Designing an antibody against a RES domain-containing protein

How does an antibody grip a surface made mostly of loops, where flat rings lie among charged side chains? Rings generally favor being covered, while charges are costly to take out of water without a partner. This is the problem posed by our target, a RES domain-containing protein from Pseudomonadota, of which the sequence may be a single domain.

Target sequence: MEVRNTQQRLEVAAIHRWSVAQVRLGLLEESPNWDADSPWHNSRFRDPASGQAWVVYVADHAWSGEVRLLDGRAPG

Starting antibody variable domains: VH: QVQLVQSGAEVKKPGSSVKVSCKASGGSFSNSFVSWVRQAPGQGLEWMGGINPSDGYTNYAQKFQGRVTITADESSAYMELSSLRSEDTAVYYCATGDGSYSGGASIYWGQGTLVTVSS VL: DIQMTQSPSTLSASVGDRVTITCRASQNIKNRLAWYQQKPGKAPNLLIYKASTLQTGVPSRFSGSGSGTEFTLTISSLQPDDLATYYCQQAYDLYTFGQGTKVEVK

The two are predicted to dock like this:
């Protein structure tokens, strides 16, 4: 799956679900509560093969959530 | 800054329905949840439900499930309450936040719409 | 549903007093807690969001603290303009308001 910056609710949910599944398979690393000051549930995911990392802020009733890339460039 | 402008006061008979509108002045709603909150005379604030206008995501308080319908377009949100009773006499507010920054808190509030239900 | 319990329901204090209002959640809501002030005949006005962050334009005598299940709104030196009803609101799982605290100035 291509991981990209997004605030679209369904896309955020799809990337999150995929990321969690990859962690269960041992293919990604997860750092839960990565942004500890955020009011939103969040995790950082890292692909050890590519070094790509991203944070997922989980959607809820009040906000669509967000996926933000962390690969050494400031996410948008 | 966003201003929320609501439709005017209404007087309704029991058993009827009411639809209250909320318009974002000078533009559209951002990626923020729009809530409907009511306040009966002398009582506290009561959240009824809301919608994110950007994706149509909608939720209702359990108390109002089945009687309330909330809809939106880019610049307006609507709340319809059916099967009105005298206990539904209240001021109805719309309110919205500022995307992800407020943690779901409501920064902007409409002026309120008085709905009176009398036999 | 997450229940929010405010205390006290009513308080009366003198100008200059330190005023404390508490709000207790029935479950952990992290910092997803807001405080509102409502004056008679007006819409509520946001004071504090994320438990402790002061909204722009709110006087610095207002502060919020707490996380998880217990939260406090403090007015360090009560002013006549602070006559209002104060509500907490959780935003963790849908929305729930506390029942309100009416503040009267002696």
């Amino acid at each position: 799956m291509e991981v990209r910056n997004t605030q679209q609710r369904l896309e955020v949910a799809a990337i999150h679900r995929w990321s969690v599944a990859q962690v269960r398979l041992g293919l990604l690393e997860e750092s839960p509560n990565w942004d500890a000051d955020s009011p939103w549930h969040n995790s950082r995911f890292r692909d050890p093969a590519s070094g790509q990392a991203w944070v997922v802020y989980v959607a809820d009733h009040a906000w669509s959530g967000e996926v933000r890339l962390l690969d050494g460039r400031a996410p948008g | 800054q966003v201003q929320l402008v609501q439709s005017g006061a209404e007087v309704k008979k029991p058993g009827s329905s009411v639809k209250v509108s909320c318009k974002a002045s000078g533009g559209s709603f951002s990626n923020s949840f729009v809530s409907w909150v009511r306040q009966a005379p002398g009582q506290g604030l009561e959240w009824m439900g809301g919608i994110n206008p950007s994706d149509g995501y909608t939720n209702y308080a359990q108390k109002f499930q089945g009687r309330v319908t909330i809809t939106a377009d880019e610049s307006s949100a609507y709340m319809e309450l059916s099967s009105l009773r005298s206990e539904d006499t209240a001021v109805y507010y719309c309110a919205t936040g500022d995307g992800s920054y407020s943690g779901g808190a409501s920064i902007y509030w409409g002026q309120g719409t008085l709905v009176t239900v009398s036999s | 549903d997450i229940q929010m319990t405010q205390s006290p329901s009513t308080l009366s204090a003198s100008v200059g007093d330190r005023v404390t209002i508490t709000c207790r959640a029935s479950q952990n809501i992290k910092n997803r807690l807001a405080w509102y002030q409502q004056k008679p005949g007006k819409a509520p006005n946001l004071l504090i969001y994320k438990a402790s962050t002061l909204q722009t334009g709110v006087p610095s005598r207002f502060s919020g603290s707490g996380s998880g299940t217990e939260f406090t709104l403090t007015i360090s030196s009560l002013q006549p303009d602070d006559l209002a009803t104060y509500y907490c609101q959780q935003a963790y799982d849908l929305y729930t308001f506390g029942q309100g605290t009416k503040v009267e100035v002696k």

Every structure and outcome here is a computed prediction, untested by experiment. Residues are numbered sequentially along each chain. Each trial mutates the best design so far, called the parent sequence, which changes only when a variant outranks it.

1. Heavy-chain Tyr57 rests against target Arg9 and His61. Would you estimate that p.Tyr57Phe strengthens, weakens or preserves binding? Preserves it, by this estimate. Phenylalanine keeps both contacts, suggesting that the hydroxyl adds little. The parent sequence stays as it is.

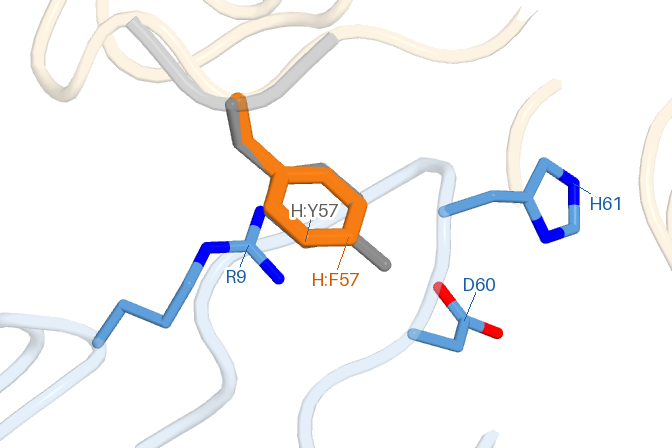
Heavy-chain p.Tyr57Phe with target Arg9, Asp60 and His61, showing the old side chain in gray, the new in orange and target residues in blue. Dashes in these pictures mark polar contacts in a single prediction; the discussion ignores those that don't recur across predictions.

2. Heavy-chain Asn31 hydrogen-bonds to target Gln7 and Ser64, while light-chain Leu94 and Tyr95 hold target His61. With heavy-chain p.Asn31Met and light-chain p.Leu94Asn and p.Tyr95Arg, would you expect a stronger or weaker binder? Far weaker, in prediction. No reliable bound arrangement emerges. Losing the cover around the histidine may contribute, but no mutation is isolated.

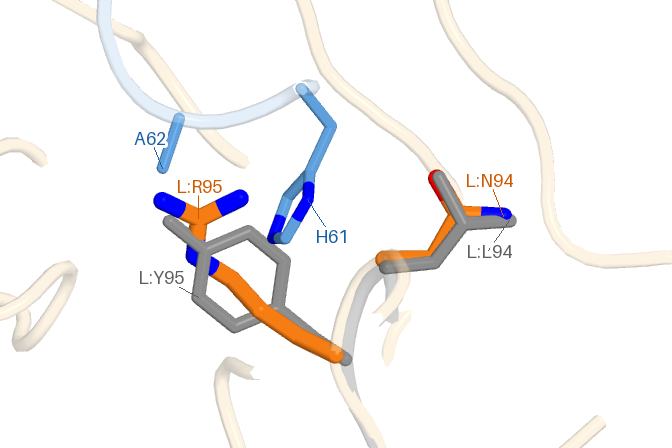
Light-chain p.Tyr95Arg and p.Leu94Asn, overlaid on the parent's pose, with target His61 and Ala62.

3. Light-chain Lys30 grazes the target loop from Ser38 to His41. Is p.Lys30Tyr an upgrade? No, it is a large predicted downgrade. The antibody can no longer be placed with confidence. Such faint contacts hardly explain this, though a rigid ring may fit less easily than flexible lysine.

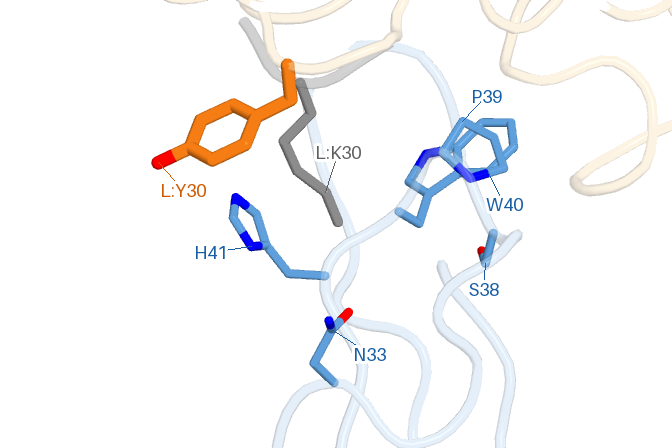
Light-chain p.Lys30Tyr with target Ser38, Pro39, Trp40 and His41.

4. Heavy-chain Asn31 bonds to target Gln7 and Ser64, heavy-chain Asn52 brushes target Arg9 and Ser64, and light-chain Tyr95 meets target His61. What happens to binding with heavy-chain p.Asn31Gln and p.Asn52Tyr plus light-chain p.Tyr95Gln? It weakens greatly, by this estimate. The pose is uncertain, so crowding at 52 and lost ring packing at 95 are only possibilities.

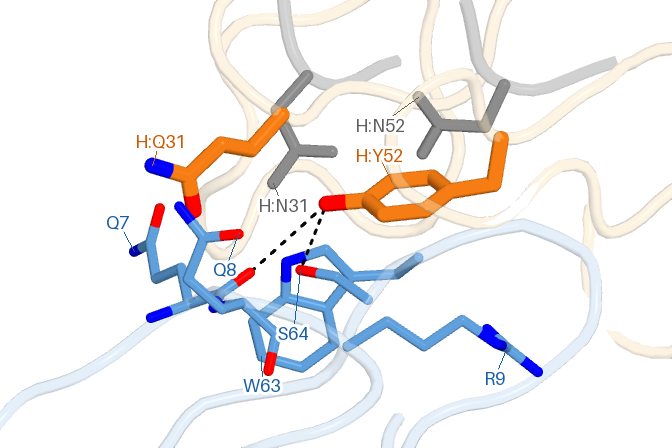
Heavy-chain p.Asn52Tyr and p.Asn31Gln with target Gln7, Arg9 and Ser64.

5. Light-chain Ala91 hydrogen-bonds through its backbone to target His61. Would p.Ala91Ser make a stronger or weaker binder? Stronger, as modelled, and the mutation is carried forward. Serine makes the same backbone bond, so that contact does not explain the gain.

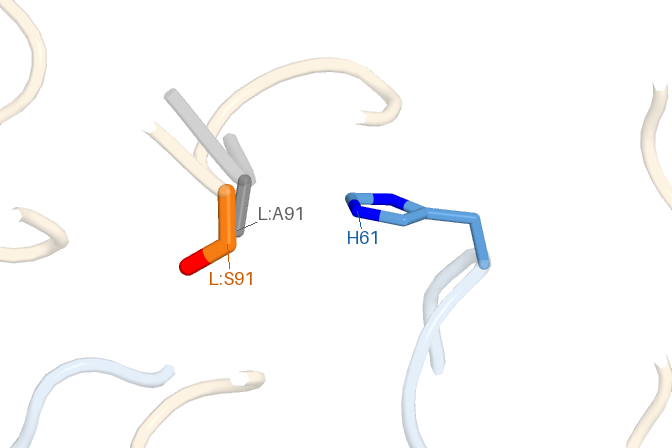
Light-chain p.Ala91Ser with target His61.

6. Heavy-chain Asp55 forms a salt bridge with target Arg9, and heavy-chain Asn59 skims target His61. Light-chain Arg32 pairs with target Asp60 and lies against Pro39 and Trp40. Are heavy-chain p.Asp55Glu and p.Asn59Lys with light-chain p.Arg32Glu an upgrade? No, a steep downgrade is predicted. No dependable pose remains, plausibly because an acid replaces the positive partner of target Asp60, although all three mutations could contribute.

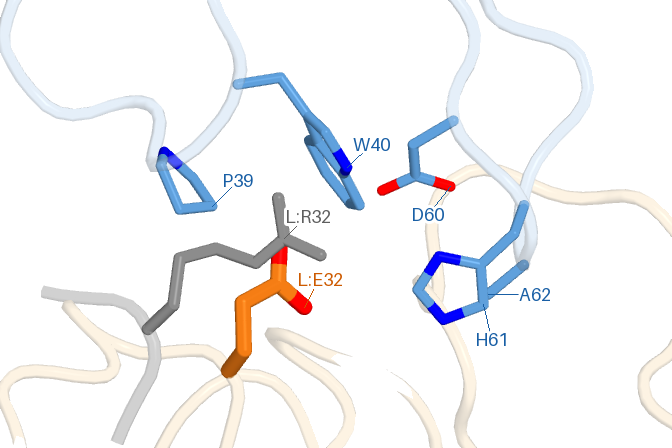
Light-chain p.Arg32Glu with target Pro39, Trp40 and Asp60.

7. Heavy-chain Gly104 just reaches target Trp40 and Ala62. Does p.Gly104Ala strengthen, weaken or preserve binding? Weakens, by this estimate. Alanine touches the same residues lightly. Light-chain Lys50 gains a hydrogen bond to the target Asp37 backbone, but light-chain Tyr92 loses its packing against target His41. The added methyl may shift how the loops sit.

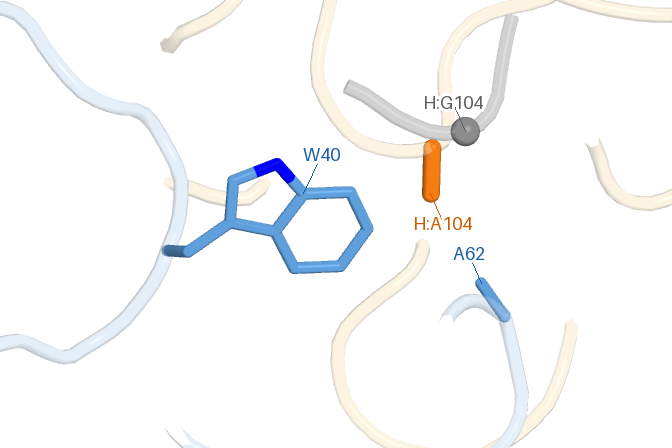
Heavy-chain p.Gly104Ala with target Trp40 and Ala62.

8. In the heavy chain, Phe33 covers target Ala62, Ser100 meets target Trp63 and makes a backbone hydrogen bond to target Trp40, and Ser106 has no lasting contact. Would p.Phe33Trp, p.Ser100Ile and p.Ser106Phe give a stronger or weaker binder? Much weaker, as computed. The complex is too uncertain to describe, and three larger side chains may be too much to accommodate.

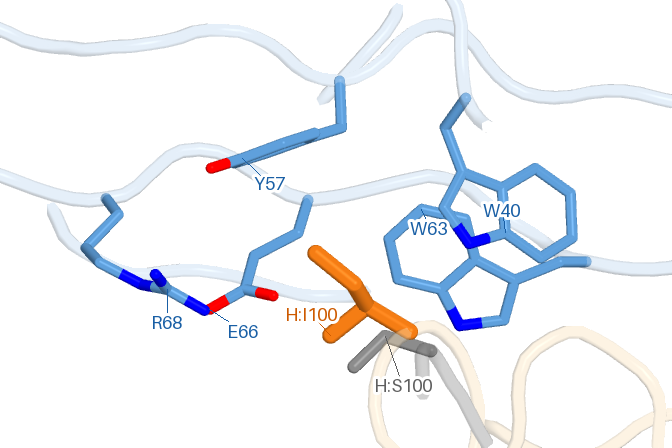
Heavy-chain p.Ser100Ile with target Trp40, Trp63 and Glu66.

9. Light-chain Tyr92 leans on target His41. Is p.Tyr92Glu an upgrade over the parent sequence? No, it is a predicted downgrade. Glutamate only grazes target His41 and His61, probably because it lacks the broad face that tyrosine offers a histidine ring.

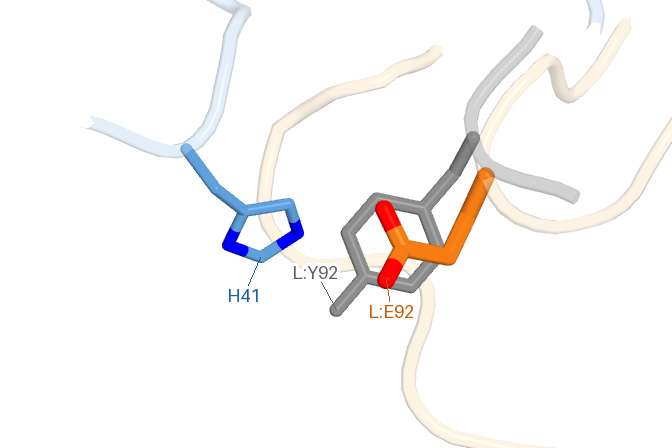
Light-chain p.Tyr92Glu with target His41.

10. Heavy-chain Phe33 contacts target Ala62, heavy-chain Ser100 contacts target Trp40 and Trp63, and heavy-chain Tyr101 has no regular partner. What is your estimate for p.Phe33Tyr, p.Ser100Lys and p.Tyr101Glu together? Predicted binding strengthens, and all three enter the parent sequence. Tyr33 adds packing against target His61, while Glu101 stays unengaged. Lys100 keeps serine's contacts and forms a salt bridge with target Glu66, despite the target's positive Arg68 nearby. That bridge is a plausible cause, though not isolated here.

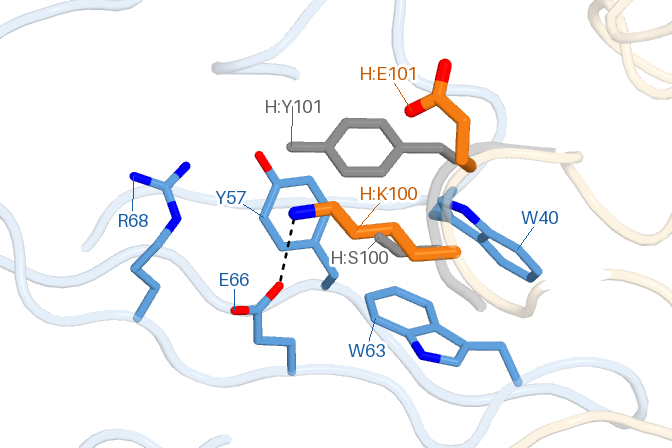
Heavy-chain p.Ser100Lys and p.Tyr101Glu with target Trp40, Trp63, Glu66 and Arg68.

11. Heavy-chain Tyr33 and Lys100 hold those contacts, and light-chain Asp93 brushes target His61. Would heavy-chain p.Tyr33Trp and p.Lys100Phe with light-chain p.Asp93Asn make binding stronger or weaker? Weaker, in prediction. Phe100 nestles against target Trp40, Tyr57 and Trp63 but cannot form the salt bridge. Heavy-chain positions 33 and 57 stop packing against target His61, which Asn93 still brushes. The added aromatic contact apparently fails to repay these losses.

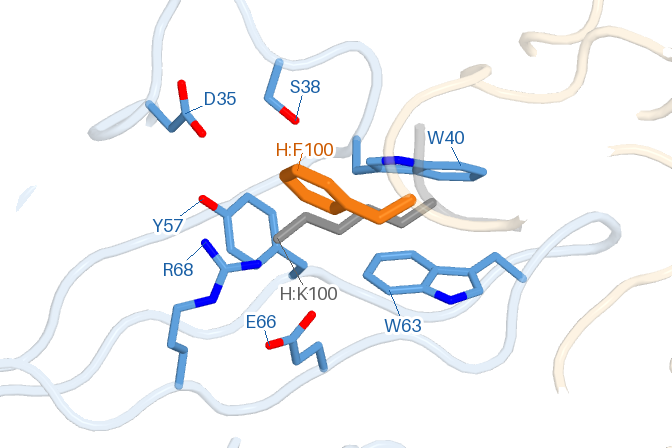
Heavy-chain p.Lys100Phe with target Trp40, Tyr57, Trp63 and Glu66.

12. Heavy-chain Ser102 makes no consistent target contact. Is p.Ser102Phe an upgrade? No, it is predicted to be a sideways move and is not kept. Phenylalanine finds no partner either. Light-chain Lys30 settles against target Pro39, while heavy-chain Asn31 loses both hydrogen bonds and heavy-chain Asp55 loses its packing against target Arg9. These shifts may roughly cancel.

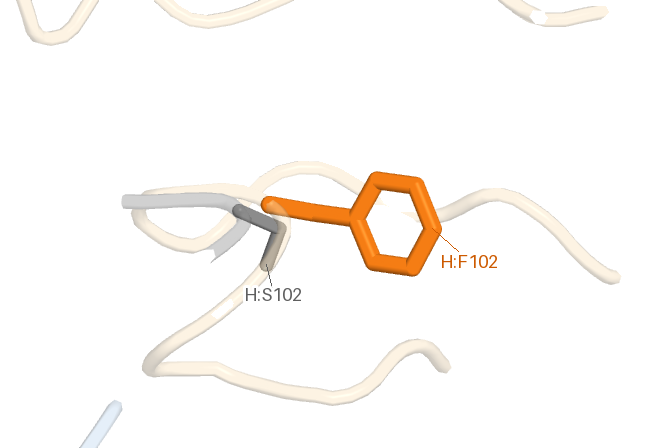
Heavy-chain p.Ser102Phe, with no target residue near enough to draw.

13. Heavy-chain Asp55 lies against target Arg9 in a salt bridge. Does p.Asp55Leu strengthen, weaken or preserve binding? Weakens it sharply, by this estimate. No trustworthy pose is found. Leucine is similarly branched but uncharged, which suggests that the charge pairing matters in this parent.

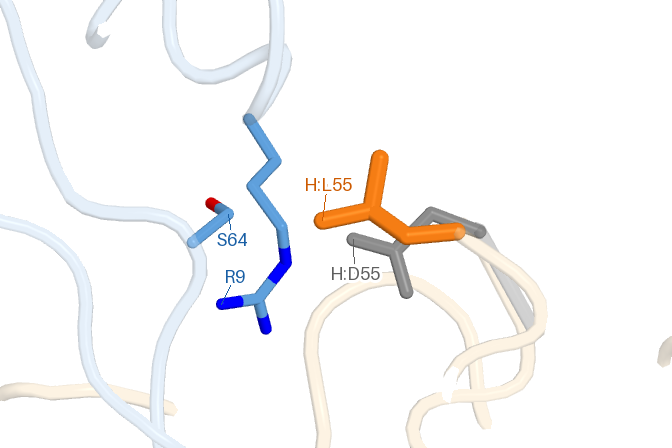
Heavy-chain p.Asp55Leu, overlaid on the parent's pose, with target Arg9 and Ser64.

14. Heavy-chain Asn52 skims target Arg9 and Ser64, light-chain Lys30 skims target Ser38 to His41, and light-chain Tyr95 covers target His61. Would heavy-chain p.Asn52Glu with light-chain p.Lys30Thr and p.Tyr95Thr be stronger or weaker? Far weaker, as modelled. Glu52 gains a salt bridge to target Arg9 and contacts with Trp63 and Ser64, but both threonines scarcely reach the target, and heavy-chain Asn31 loses its hydrogen bonds. The losses seem to outweigh the new bridge.

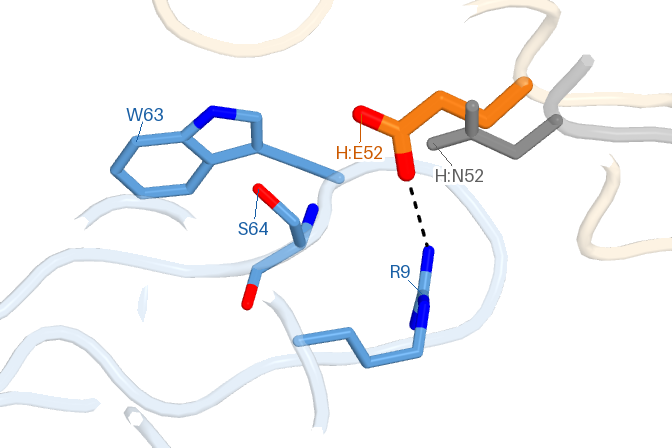
Heavy-chain p.Asn52Glu with target Arg9, Trp63 and Ser64.

15. Heavy-chain Tyr57 touches target Arg9 and His61, whereas heavy-chain Ser102 and Ile107 lack stable contacts. Are p.Tyr57Gln, p.Ser102Phe and p.Ile107Pro an upgrade? Yes, a predicted upgrade, and all three are kept. None of the new residues steadily touches the target, and the shifts elsewhere repeat trial 12, so contacts leave the gain unexplained. Since p.Ser102Phe alone changes little, the others probably contribute, perhaps through proline stiffening its loop.

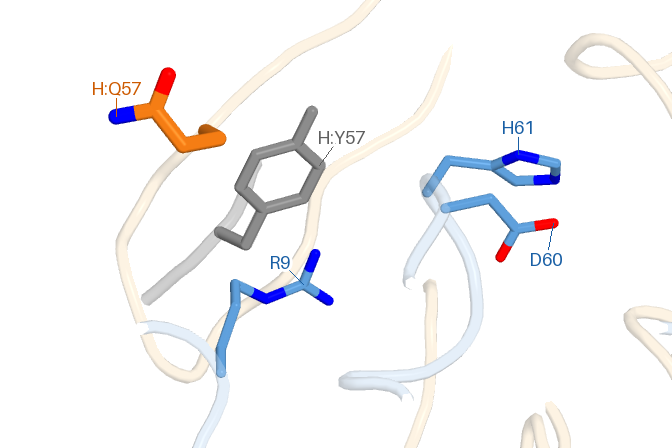
Heavy-chain p.Tyr57Gln with target Arg9, Asp60 and His61.

16. Heavy-chain Lys100 lies along target Trp63 and pairs with Glu66. What would you estimate for the reversion p.Lys100Ser? Predicted binding weakens greatly. Serine still meets target Trp63, but the salt bridge disappears and light-chain Arg32 stops packing against target Trp40. This single mutation isolates the value of lysine, which probably lies in its reach and charge.

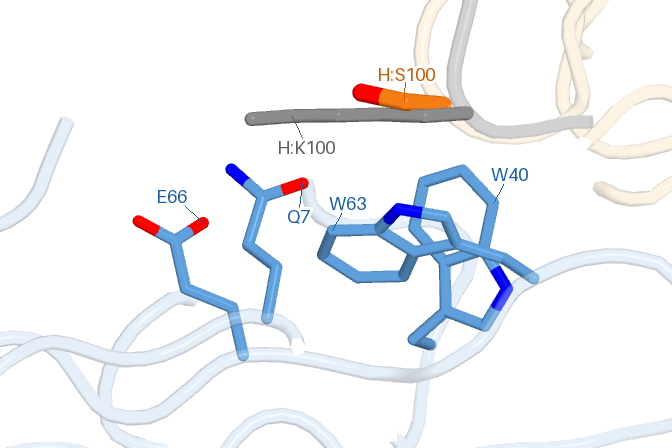
Heavy-chain p.Lys100Ser with target Trp40, Trp63 and Glu66.

17. Heavy-chain Lys100 engages target Trp63 and Glu66, while heavy-chain Ser32 and light-chain Asp93 have no steady partners. Would heavy-chain p.Ser32Asn and p.Lys100His with light-chain p.Asp93Ser give a stronger or weaker binder? Weaker, as computed. His100 rests against target Trp40 and Trp63 without the bridge, Asn32 stays unengaged, and Ser93 grazes target His61. Again a ring seems a poor substitute for the charge, although the other mutations may contribute.

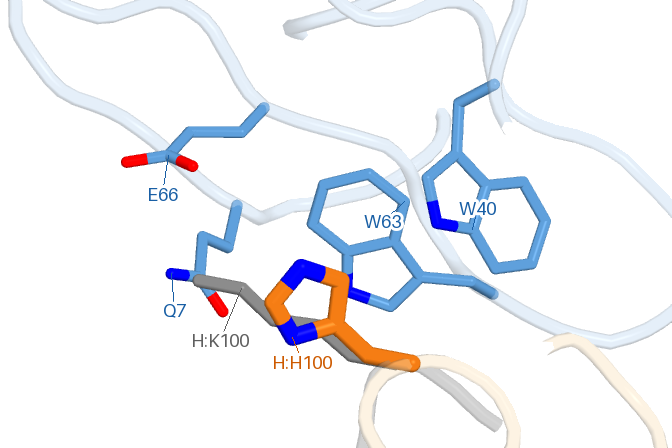
Heavy-chain p.Lys100His with target Trp40, Trp63 and Glu66.

The best design overall comes from trial 15: VH: QVQLVQSGAEVKKPGSSVKVSCKASGGSFSNSYVSWVRQAPGQGLEWMGGINPSDGQTNYAQKFQGRVTITADESSAYMELSSLRSEDTAVYYCATGDGKEFGGASPYWGQGTLVTVSS VL: DIQMTQSPSTLSASVGDRVTITCRASQNIKNRLAWYQQKPGKAPNLLIYKASTLQTGVPSRFSGSGSGTEFTLTISSLQPDDLATYYCQQSYDLYTFGQGTKVEVK

It carries light-chain p.Ala91Ser and heavy-chain p.Phe33Tyr, p.Tyr57Gln, p.Ser100Lys, p.Tyr101Glu, p.Ser102Phe and p.Ile107Pro. It ranks far above the start, and its interface is predicted with moderate confidence.

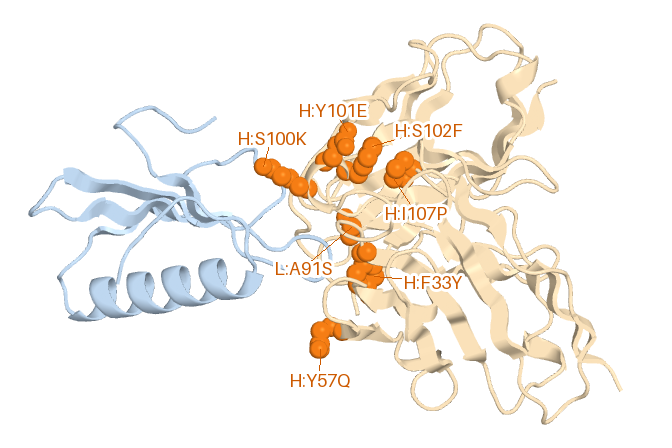
The whole final complex, with the target pale blue, the antibody pale orange and side chains that differ from the start as orange spheres.

What does this target want? The predictions favor long, positive side chains that lie along its tryptophans and end at its acids: heavy-chain Lys100 for target Trp63 and Glu66, and light-chain Arg32 for target Trp40 and Asp60. They also favor covering its histidines, with light-chain Tyr92 on target His41, and heavy-chain Tyr33 and light-chain Leu94 and Tyr95 around target His61. Light-chain Lys30, Asn31 and Lys50 line target Pro39.

Single mutations give the clearest support to heavy-chain Lys100 and light-chain Lys30, Ser91 and Tyr92. They also support an acid at heavy-chain 55, although it is not among the final design's main contacts. The predictions discourage enlarging heavy-chain Gly104, stripping the light-chain tyrosines from the target's histidines, and trading a paired charge for uncharged bulk.